Q: The target is a putative two-component system response regulator from Actinomycetes. Its sequence is: MEGDAPIRFCVIDDHDIVLLGLEAMAEREPDLVFAGGAATVEEGRRLVARERPDVLLLDLRLDGRNSFDLCREVRADYPEIAIVMFTAFGNEELLATAIKAGATGYALKDASTAGLPEILRAVRRDGAYFDPRIANAALMAGMGSSGPTVLSERELTIVKLVAEGADNHEIAEQVHVSTHMVKFHVGTLLRRYGARTRTELVRVLMERHLI

The starting design is a 65-residue minibinder with three helices: MSEEELERWKEEYIEAFEILQERAREEGLSGRERARLLLELLDYAKRGIPPEEFLYKLEEYIRSR

Computed backbone of the complex, before any changes:
Amino acid sequence: MEGDAPIRFCVIDDHDIVLLGLEAMAEREPDLVFAGGAATVEEGRRLVARERPDVLLLDLRLDGRNSFDLCREVRADYPEIAIVMFTAFGNEELLATAIKAGATGYALKDASTAGLPEILRAVRRDGAYFDPRIANAALMAGMGSSGPTVLSERELTIVKLVAEGADNHEIAEQVHVSTHMVKFHVGTLLRRYGARTRTELVRVLMERHLI
Amino acid sequence: MSEEELERWKEEYIEAFEILQERAREEGLSGRERARLLLELLDYAKRGIPPEEFLYKLEEYIRSR
């Protein structure tokens, strides 16, 4: 089975201790194969061409520059390789730039050796991995000061159905959305109004004259 | 808007990212599709669009695949 093959990965990072640490980590994981490391862009180019890994862990900073040009080059030449930016830093601009350059992953180095095996497995399984801390920080930094201050018509409909005792499947059918959307709306409303239960949410909204 | 209200609104976007990941896994979206959809979610957040609008577009995309 193709999914049973070891995950072959390469690392491009100009810190030797990172390369050694990842090699040692892989030796303890039977489903991971460290296919090689490189400390420069030029060495990295040759490494990728030779090894054709399943996953490339690419440091954001190489040779005093960002590595996005190398990321674009690898994506263009080897579209089958999943490229994961592996970096100490992250923000919205860097995350967006990495995705535009062809990365399907973004991981923080502070995930020592303990977390990286699961990241590699997620990339093999899903084709992508985005560290929630970076993704969430990027979303929060992108936000303006505006937000919903009143219930939308859809939110109102959902809350009325909740108050009538409908479950999420019944609500989803009635408002013609997925159950994921219903869960999102209910969860959002619980957080927005400081309620821990659906019953409490209805009470709070009634007390505030919003329904 | 108070800082508490703003933080709660930002939490809605965090939850939308979680839903994106779950739906993408359920529907077998490719890594490139997942990356592109995250980029769109980031753009929605940057523009101040309610996250439910992204989630409705996500479901339309899934249905039309």

What site does it cover?

A: A mostly helical surface. Target Ile99, Phe130, Leu139 and Met143 offer hydrophobic contacts, while the target's stretch from His180 to Arg192 mixes nonpolar and basic side chains. All structures and binding effects here are computed predictions, not experimental findings. Each variant is compared with the reference, the best design so far.

Q: In binder helix 1, Arg8 touches target Arg192, Lys10 meets target Met140 and Met143, and Glu11 grazes target Arg191. Would I regret ordering Arg8→Trp + Lys10→Leu + Glu11→Tyr?

A: Probably; predicted binding gets worse. Trp8 lies against target Arg191 and Arg192, Leu10 keeps both methionines, and Tyr11 rests on target Arg191. These contacts don't explain the decline.

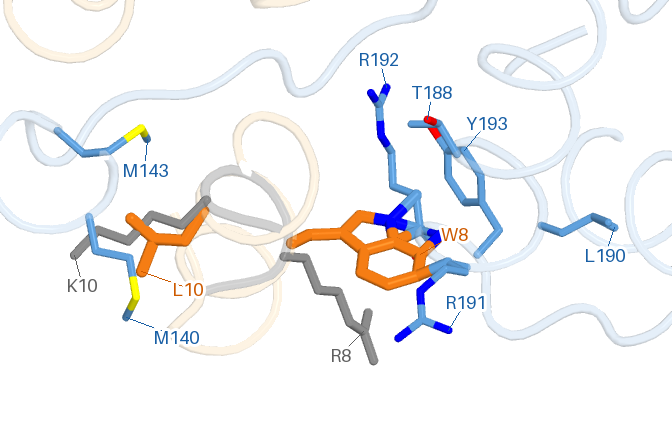
Arg8→Trp + Lys10→Leu, with old side chains gray, new ones orange, and target residues including Met140, Met143, Arg191 and Arg192 blue. In every panel, a dashed line is a polar contact in that particular model; some don't hold up in repeat predictions, and the text doesn't count them.

Q: Helix 1's Glu12 and Glu15 form salt bridges with target Arg192 and Arg191 respectively, and helix 2's Ala45 touches target Leu139. Is the binder improved by Glu12→Asp + Glu15→Thr + Ala45→Ile?

A: It appears not; predicted binding worsens sharply, and the binder has no reliable placement. Shorter side chains may lose the salt bridges, or isoleucine may crowd target Leu139.

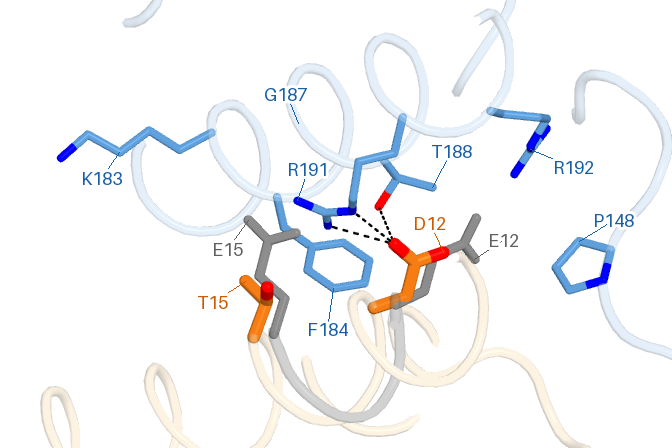
Glu12→Asp + Glu15→Thr beside target Phe184, Thr188, Arg191 and Arg192.

Q: Binder Glu15 also touches target Phe184. Gly31 in helix 2 skims target Thr104 and Asp126 through Ala128, and Glu52 in helix 3 meets target His185. Glu15→Trp + Gly31→Lys + Glu52→Tyr would impair recognition. True?

A: True, modelled recognition is severely impaired, with no dependable pose. All three edits add bulk and make the binder less negative, and either effect could suit this partly basic site poorly.

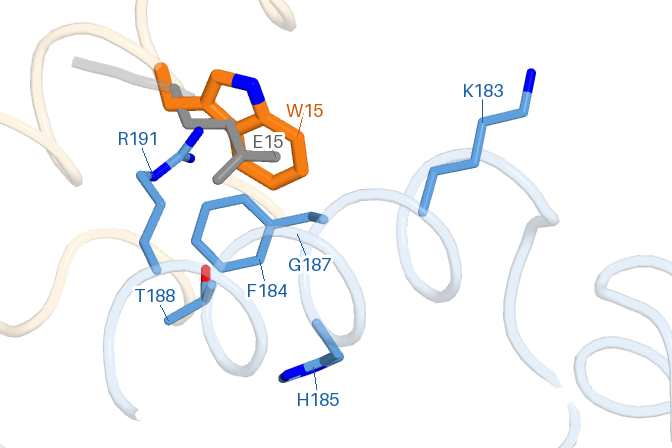
Glu15→Trp near target Phe184, Thr188 and Arg191.

Q: Leu37 in helix 2 has no lasting target contact. Does Leu37→Gln tend to improve or spoil binding?

A: It seems to do neither in the prediction. The pose shifts, but glutamine finds no regular partner either, which may be why it is tolerated.

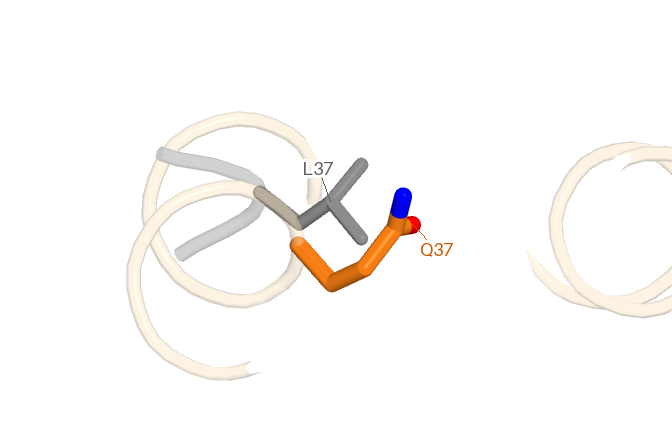
Leu37→Gln, with no target residue close enough to draw.

Q: In helix 2, Ala35 sits against target Ile99, Thr104 and Phe130, and Leu42 against target Leu95, Ala138 and Leu139. Does Ala35→Ile + Leu42→Tyr leave binding intact?

A: No, it greatly impairs computed binding, and the pose becomes uncertain. Both edits enlarge side chains already nestled against the target, so crowding is plausible, though neither can be blamed individually.

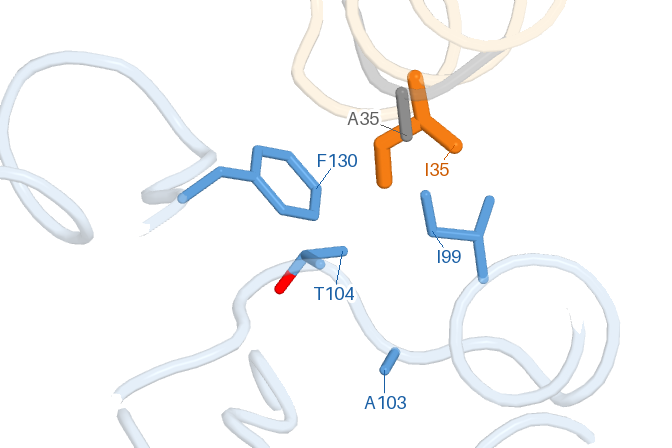
Ala35→Ile among target Ile99, Ala103, Thr104 and Phe130.

Q: Along helix 1, Glu15 pairs with target Arg191 and Glu22 touches target His180. Is Glu15→Thr + Glu22→Ala something I'd regret ordering?

A: Not really; expected binding is about the same. Neither new residue keeps a steady contact, so those interactions look dispensable. That turns suspicion for the earlier Glu15→Thr variant toward its companions, Glu12→Asp and Ala45→Ile.

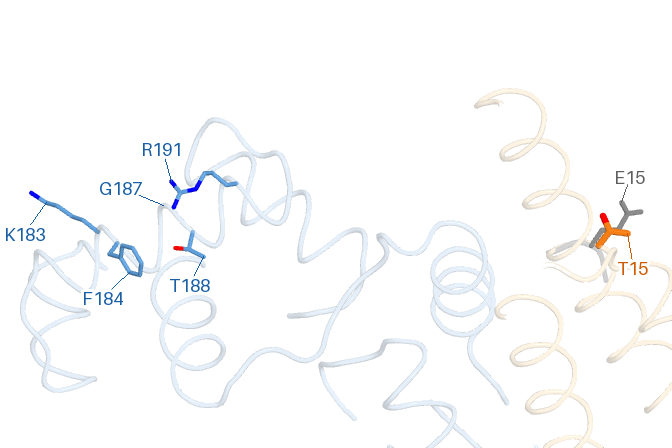
Glu15→Thr near target Phe184, Thr188 and Arg191.

Q: Helix 2's Arg34 forms a salt bridge and a hydrogen bond with target Asp126 and touches target Ala128, while Ala45 meets target Leu139. Is the binder improved by Arg34→Phe + Ala45→Ile?

A: It appears not; predicted binding falls steeply, leaving no trustworthy pose. Phenylalanine cannot replace arginine's polar bonds. Ala45→Ile is also suspect, having featured in two large losses, though never alone.

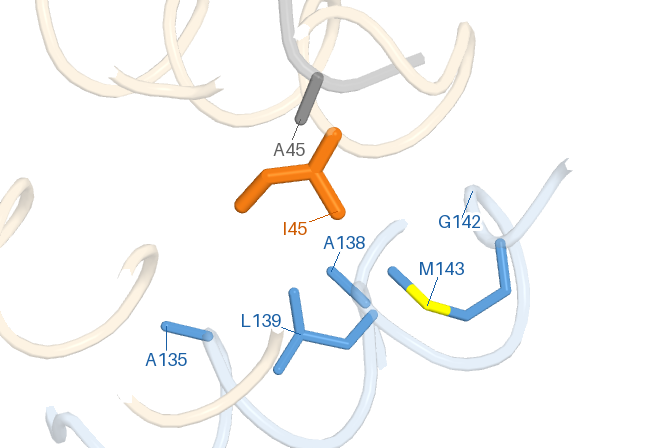
Ala45→Ile beside target Ala138, Leu139, Gly142 and Met143.

Q: In helix 1, Glu7 has no regular partner, while Tyr13 lies on target Leu139 and Met143. Glu7→Ile + Tyr13→Ile would impair recognition. True?

A: True, recognition is predicted to suffer badly, and no clear binding arrangement emerges. Losing the tyrosine is the likelier cause, since isoleucine may not cover the same hydrophobic surface as the ring.

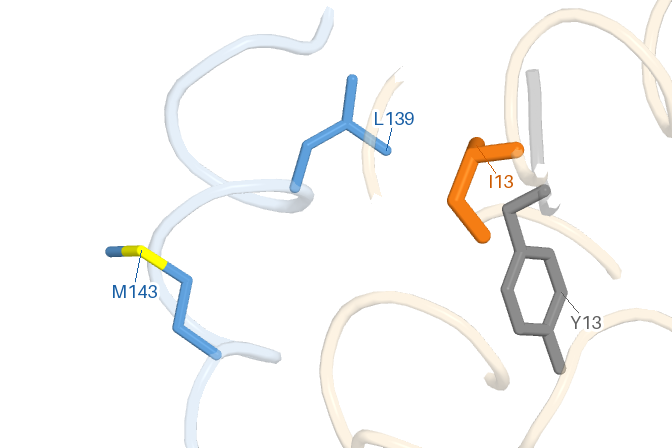
Tyr13→Ile beside target Leu139 and Met143.

Q: Next door, binder Ile14 touches target Asn136 and Met140. Does Ile14→Val tend to improve or spoil binding?

A: Neither, according to the prediction. Valine keeps target Asn136 but no longer reaches Met140, suggesting that the extra carbon contributes little.

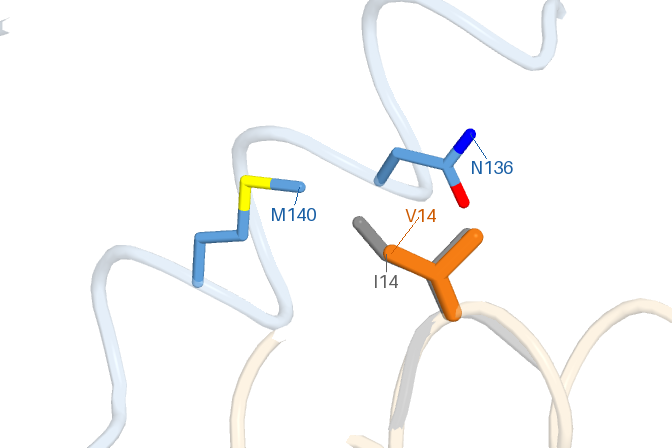
Ile14→Val near target Asn136 and Met140, with the old binder laid onto the new pose.

Q: Ile19 in helix 1 rests on target His180 and Phe184. Does Ile19→Tyr leave binding intact?

A: Yes, modelled binding is essentially untouched. Tyrosine makes no persistent contact, so this position probably carries little. The starting design remains the reference.

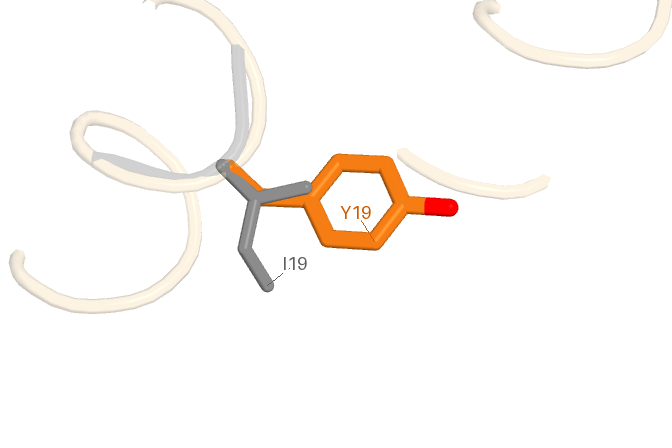
Ile19→Tyr, with the old binder overlaid on the new pose and no target residue near enough to draw.

Q: Helix 1's Trp9 contacts target Met143, Ser146 and Gly147, and helix 2's Arg36 just brushes target Ile99. Would I regret ordering Trp9→Met + Arg36→Glu?

A: No, predicted binding improves greatly, and this becomes the reference. The pose shifts. Met9 keeps only target Met143, which binder Leu6 now touches too. Glu36 lightly contacts target Ile99, Arg154, Val177 and Met181, while binder Glu40 gains a salt bridge to target Arg154 and a hydrogen bond to target His185. Reversing the charge may let helix 2 approach that arginine, and removing the bulky tryptophan may let the binder resettle. Their contributions can't be separated.

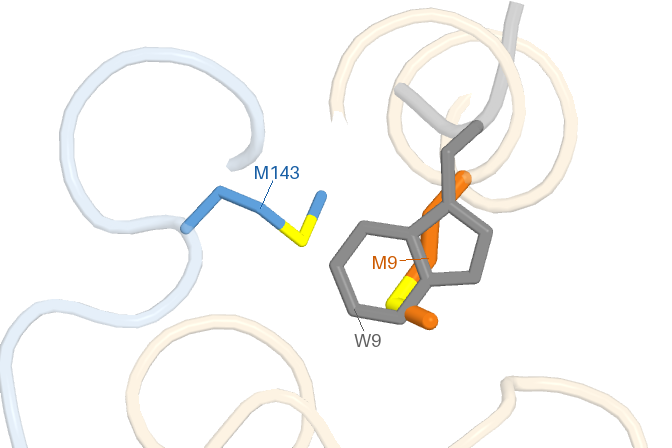
Trp9→Met beside target Met143, with the old binder laid onto the new pose.

Q: In helix 2, Arg32 sits near the similarly charged target Arg75, and Leu37 still lacks a steady partner. Is the binder improved by Arg32→Gln + Leu37→Gln?

A: It appears not; computed binding hardly changes, so the reference stays. Gln32 hydrogen-bonds to target Arg75, and binder Arg25 gains a salt bridge with target Asp126. However, binder Lys46 loses its backbone hydrogen bond to target Gly144, and binder Tyr61 leaves target His180. The gains and losses may cancel.

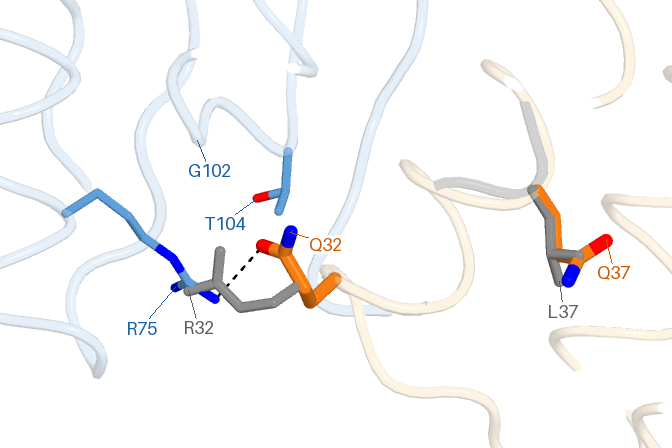
Arg32→Gln + Leu37→Gln with target Arg75, Gly102 and Thr104, the old binder overlaid on the new pose.

Q: Binder Leu42 lies against target Leu95, Ala138 and Leu139. Leu42→Met would impair recognition. True?

A: Not true; recognition is predicted to improve, making this the reference. Methionine keeps target Leu95 and Leu139 and trades Ala138 for Glu92 and Ala96, although binder Glu40 loses its salt bridge to target Arg154. A flexible, unbranched chain probably fits this surface better than leucine, without the rigid bulk of the earlier tyrosine.

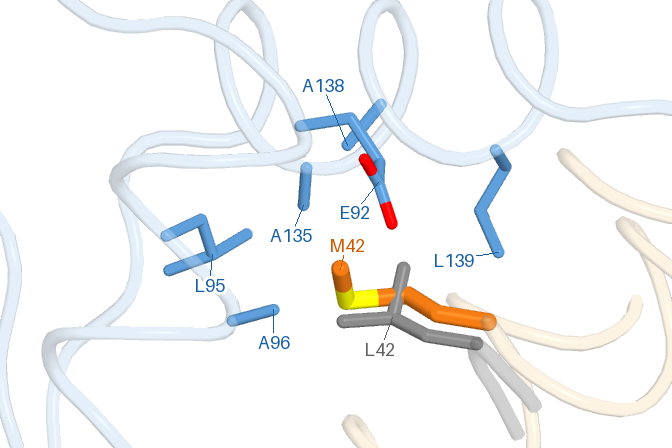
Leu42→Met among target Glu92, Leu95, Ala96, Ala138 and Leu139.

Q: Binder Arg32 now touches target Arg75 and hydrogen-bonds to target Gly102's backbone. Binder Glu40 hydrogen-bonds to target His185 and, like helix 3's Lys57, touches target Phe184. Does Arg32→Gln + Glu40→Ala + Lys57→Ser tend to improve or spoil binding?

A: It tends to improve predicted binding, and all three edits join the reference. Gln32 meets target Arg75 without charge repulsion. Ala40 and Ser57 keep target Phe184, and Ser57 hydrogen-bonds to target Arg191. Binder Glu36 takes over the hydrogen bond to target His185, and binder Glu33 reaches target Met181. Smaller side chains and less positive charge near the target's arginines may allow a closer fit, but no single edit can take the credit.

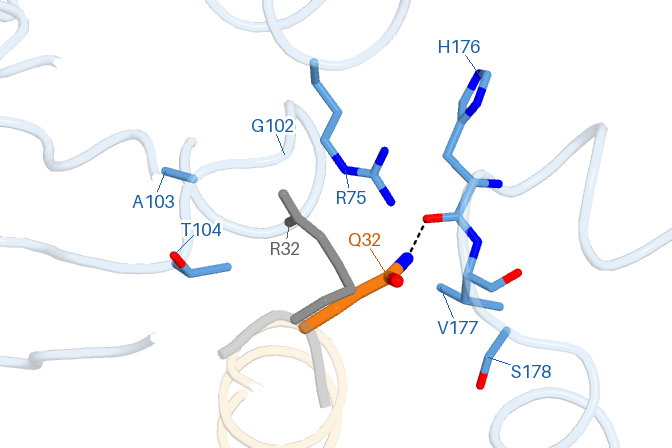
Arg32→Gln near target Arg75, Gly102, Thr104 and Val177.

Q: Leu29, in the loop between binder helices 1 and 2, grazes target Asp126. Does Leu29→Phe leave binding intact?

A: Yes, expected binding is essentially unchanged, and the reference keeps leucine. Phenylalanine also only skims that aspartate, so the ring probably finds little to lie against.

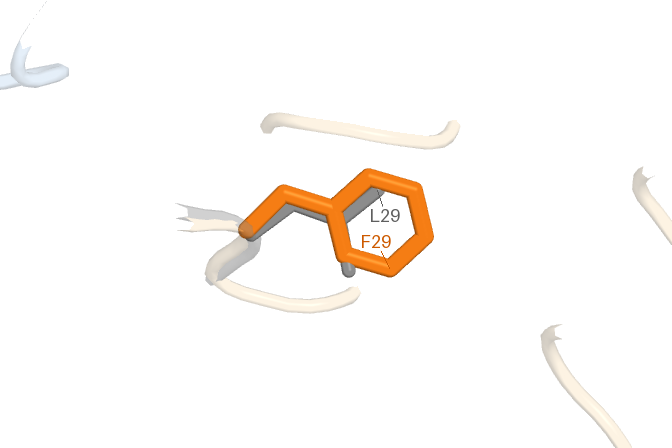
Leu29→Phe, with no target residue close enough to show.

Q: Which design is best overall?

A: The one carrying Trp9→Met + Arg32→Gln + Arg36→Glu + Glu40→Ala + Leu42→Met + Lys57→Ser. It is predicted to bind far better than the start, with a confidently modelled interface. Its sequence is: MSEEELERMKEEYIEAFEILQERAREEGLSGQERAELLLALMDYAKRGIPPEEFLYSLEEYIRSR

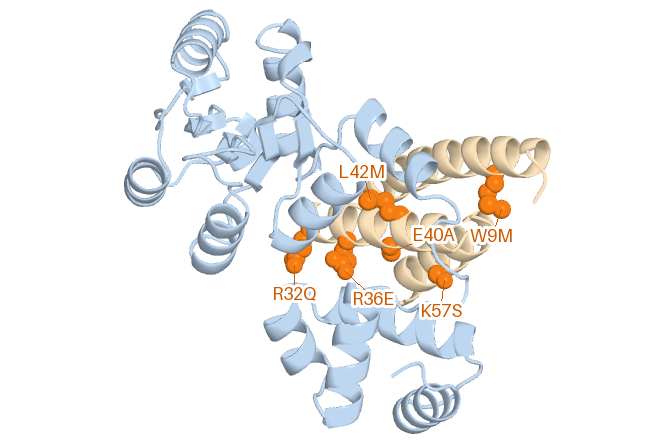
The whole final complex, with the target pale blue, the binder pale orange and side chains that differ from the start as orange spheres.

Q: What does this target want from a binder?

A: The predictions favor a closely fitted hydrophobic center. Binder Ala35, Leu38 and Leu39 gather around target Ile99, while binder Tyr13, Phe17, Leu41, Met42 and Ala45 surround target Leu139. Flexible methionine at binder position 42 is the only gain traced to a single edit.

Around that center, they favor complementary polar groups: binder Arg34 with target Asp126, binder Glu36 with target Arg154 and His185, and binder Lys46 with target Glu92 and, through its backbone, the target's Gly144 to Ser146 loop. In combination, they also favor methionine at binder position 9, neutral glutamine at 32, and small residues at 40 and 57 against target Phe184.

They argue against enlarging binder Gly31, Ala35 or Ala45, placing tyrosine at 42, or giving up Tyr13's ring or Arg34's charge, although each warning rests on combined edits. Adding aromatic bulk at the binder's edges, as at positions 8, 11, 19 and 29, brings no predicted benefit in these variants.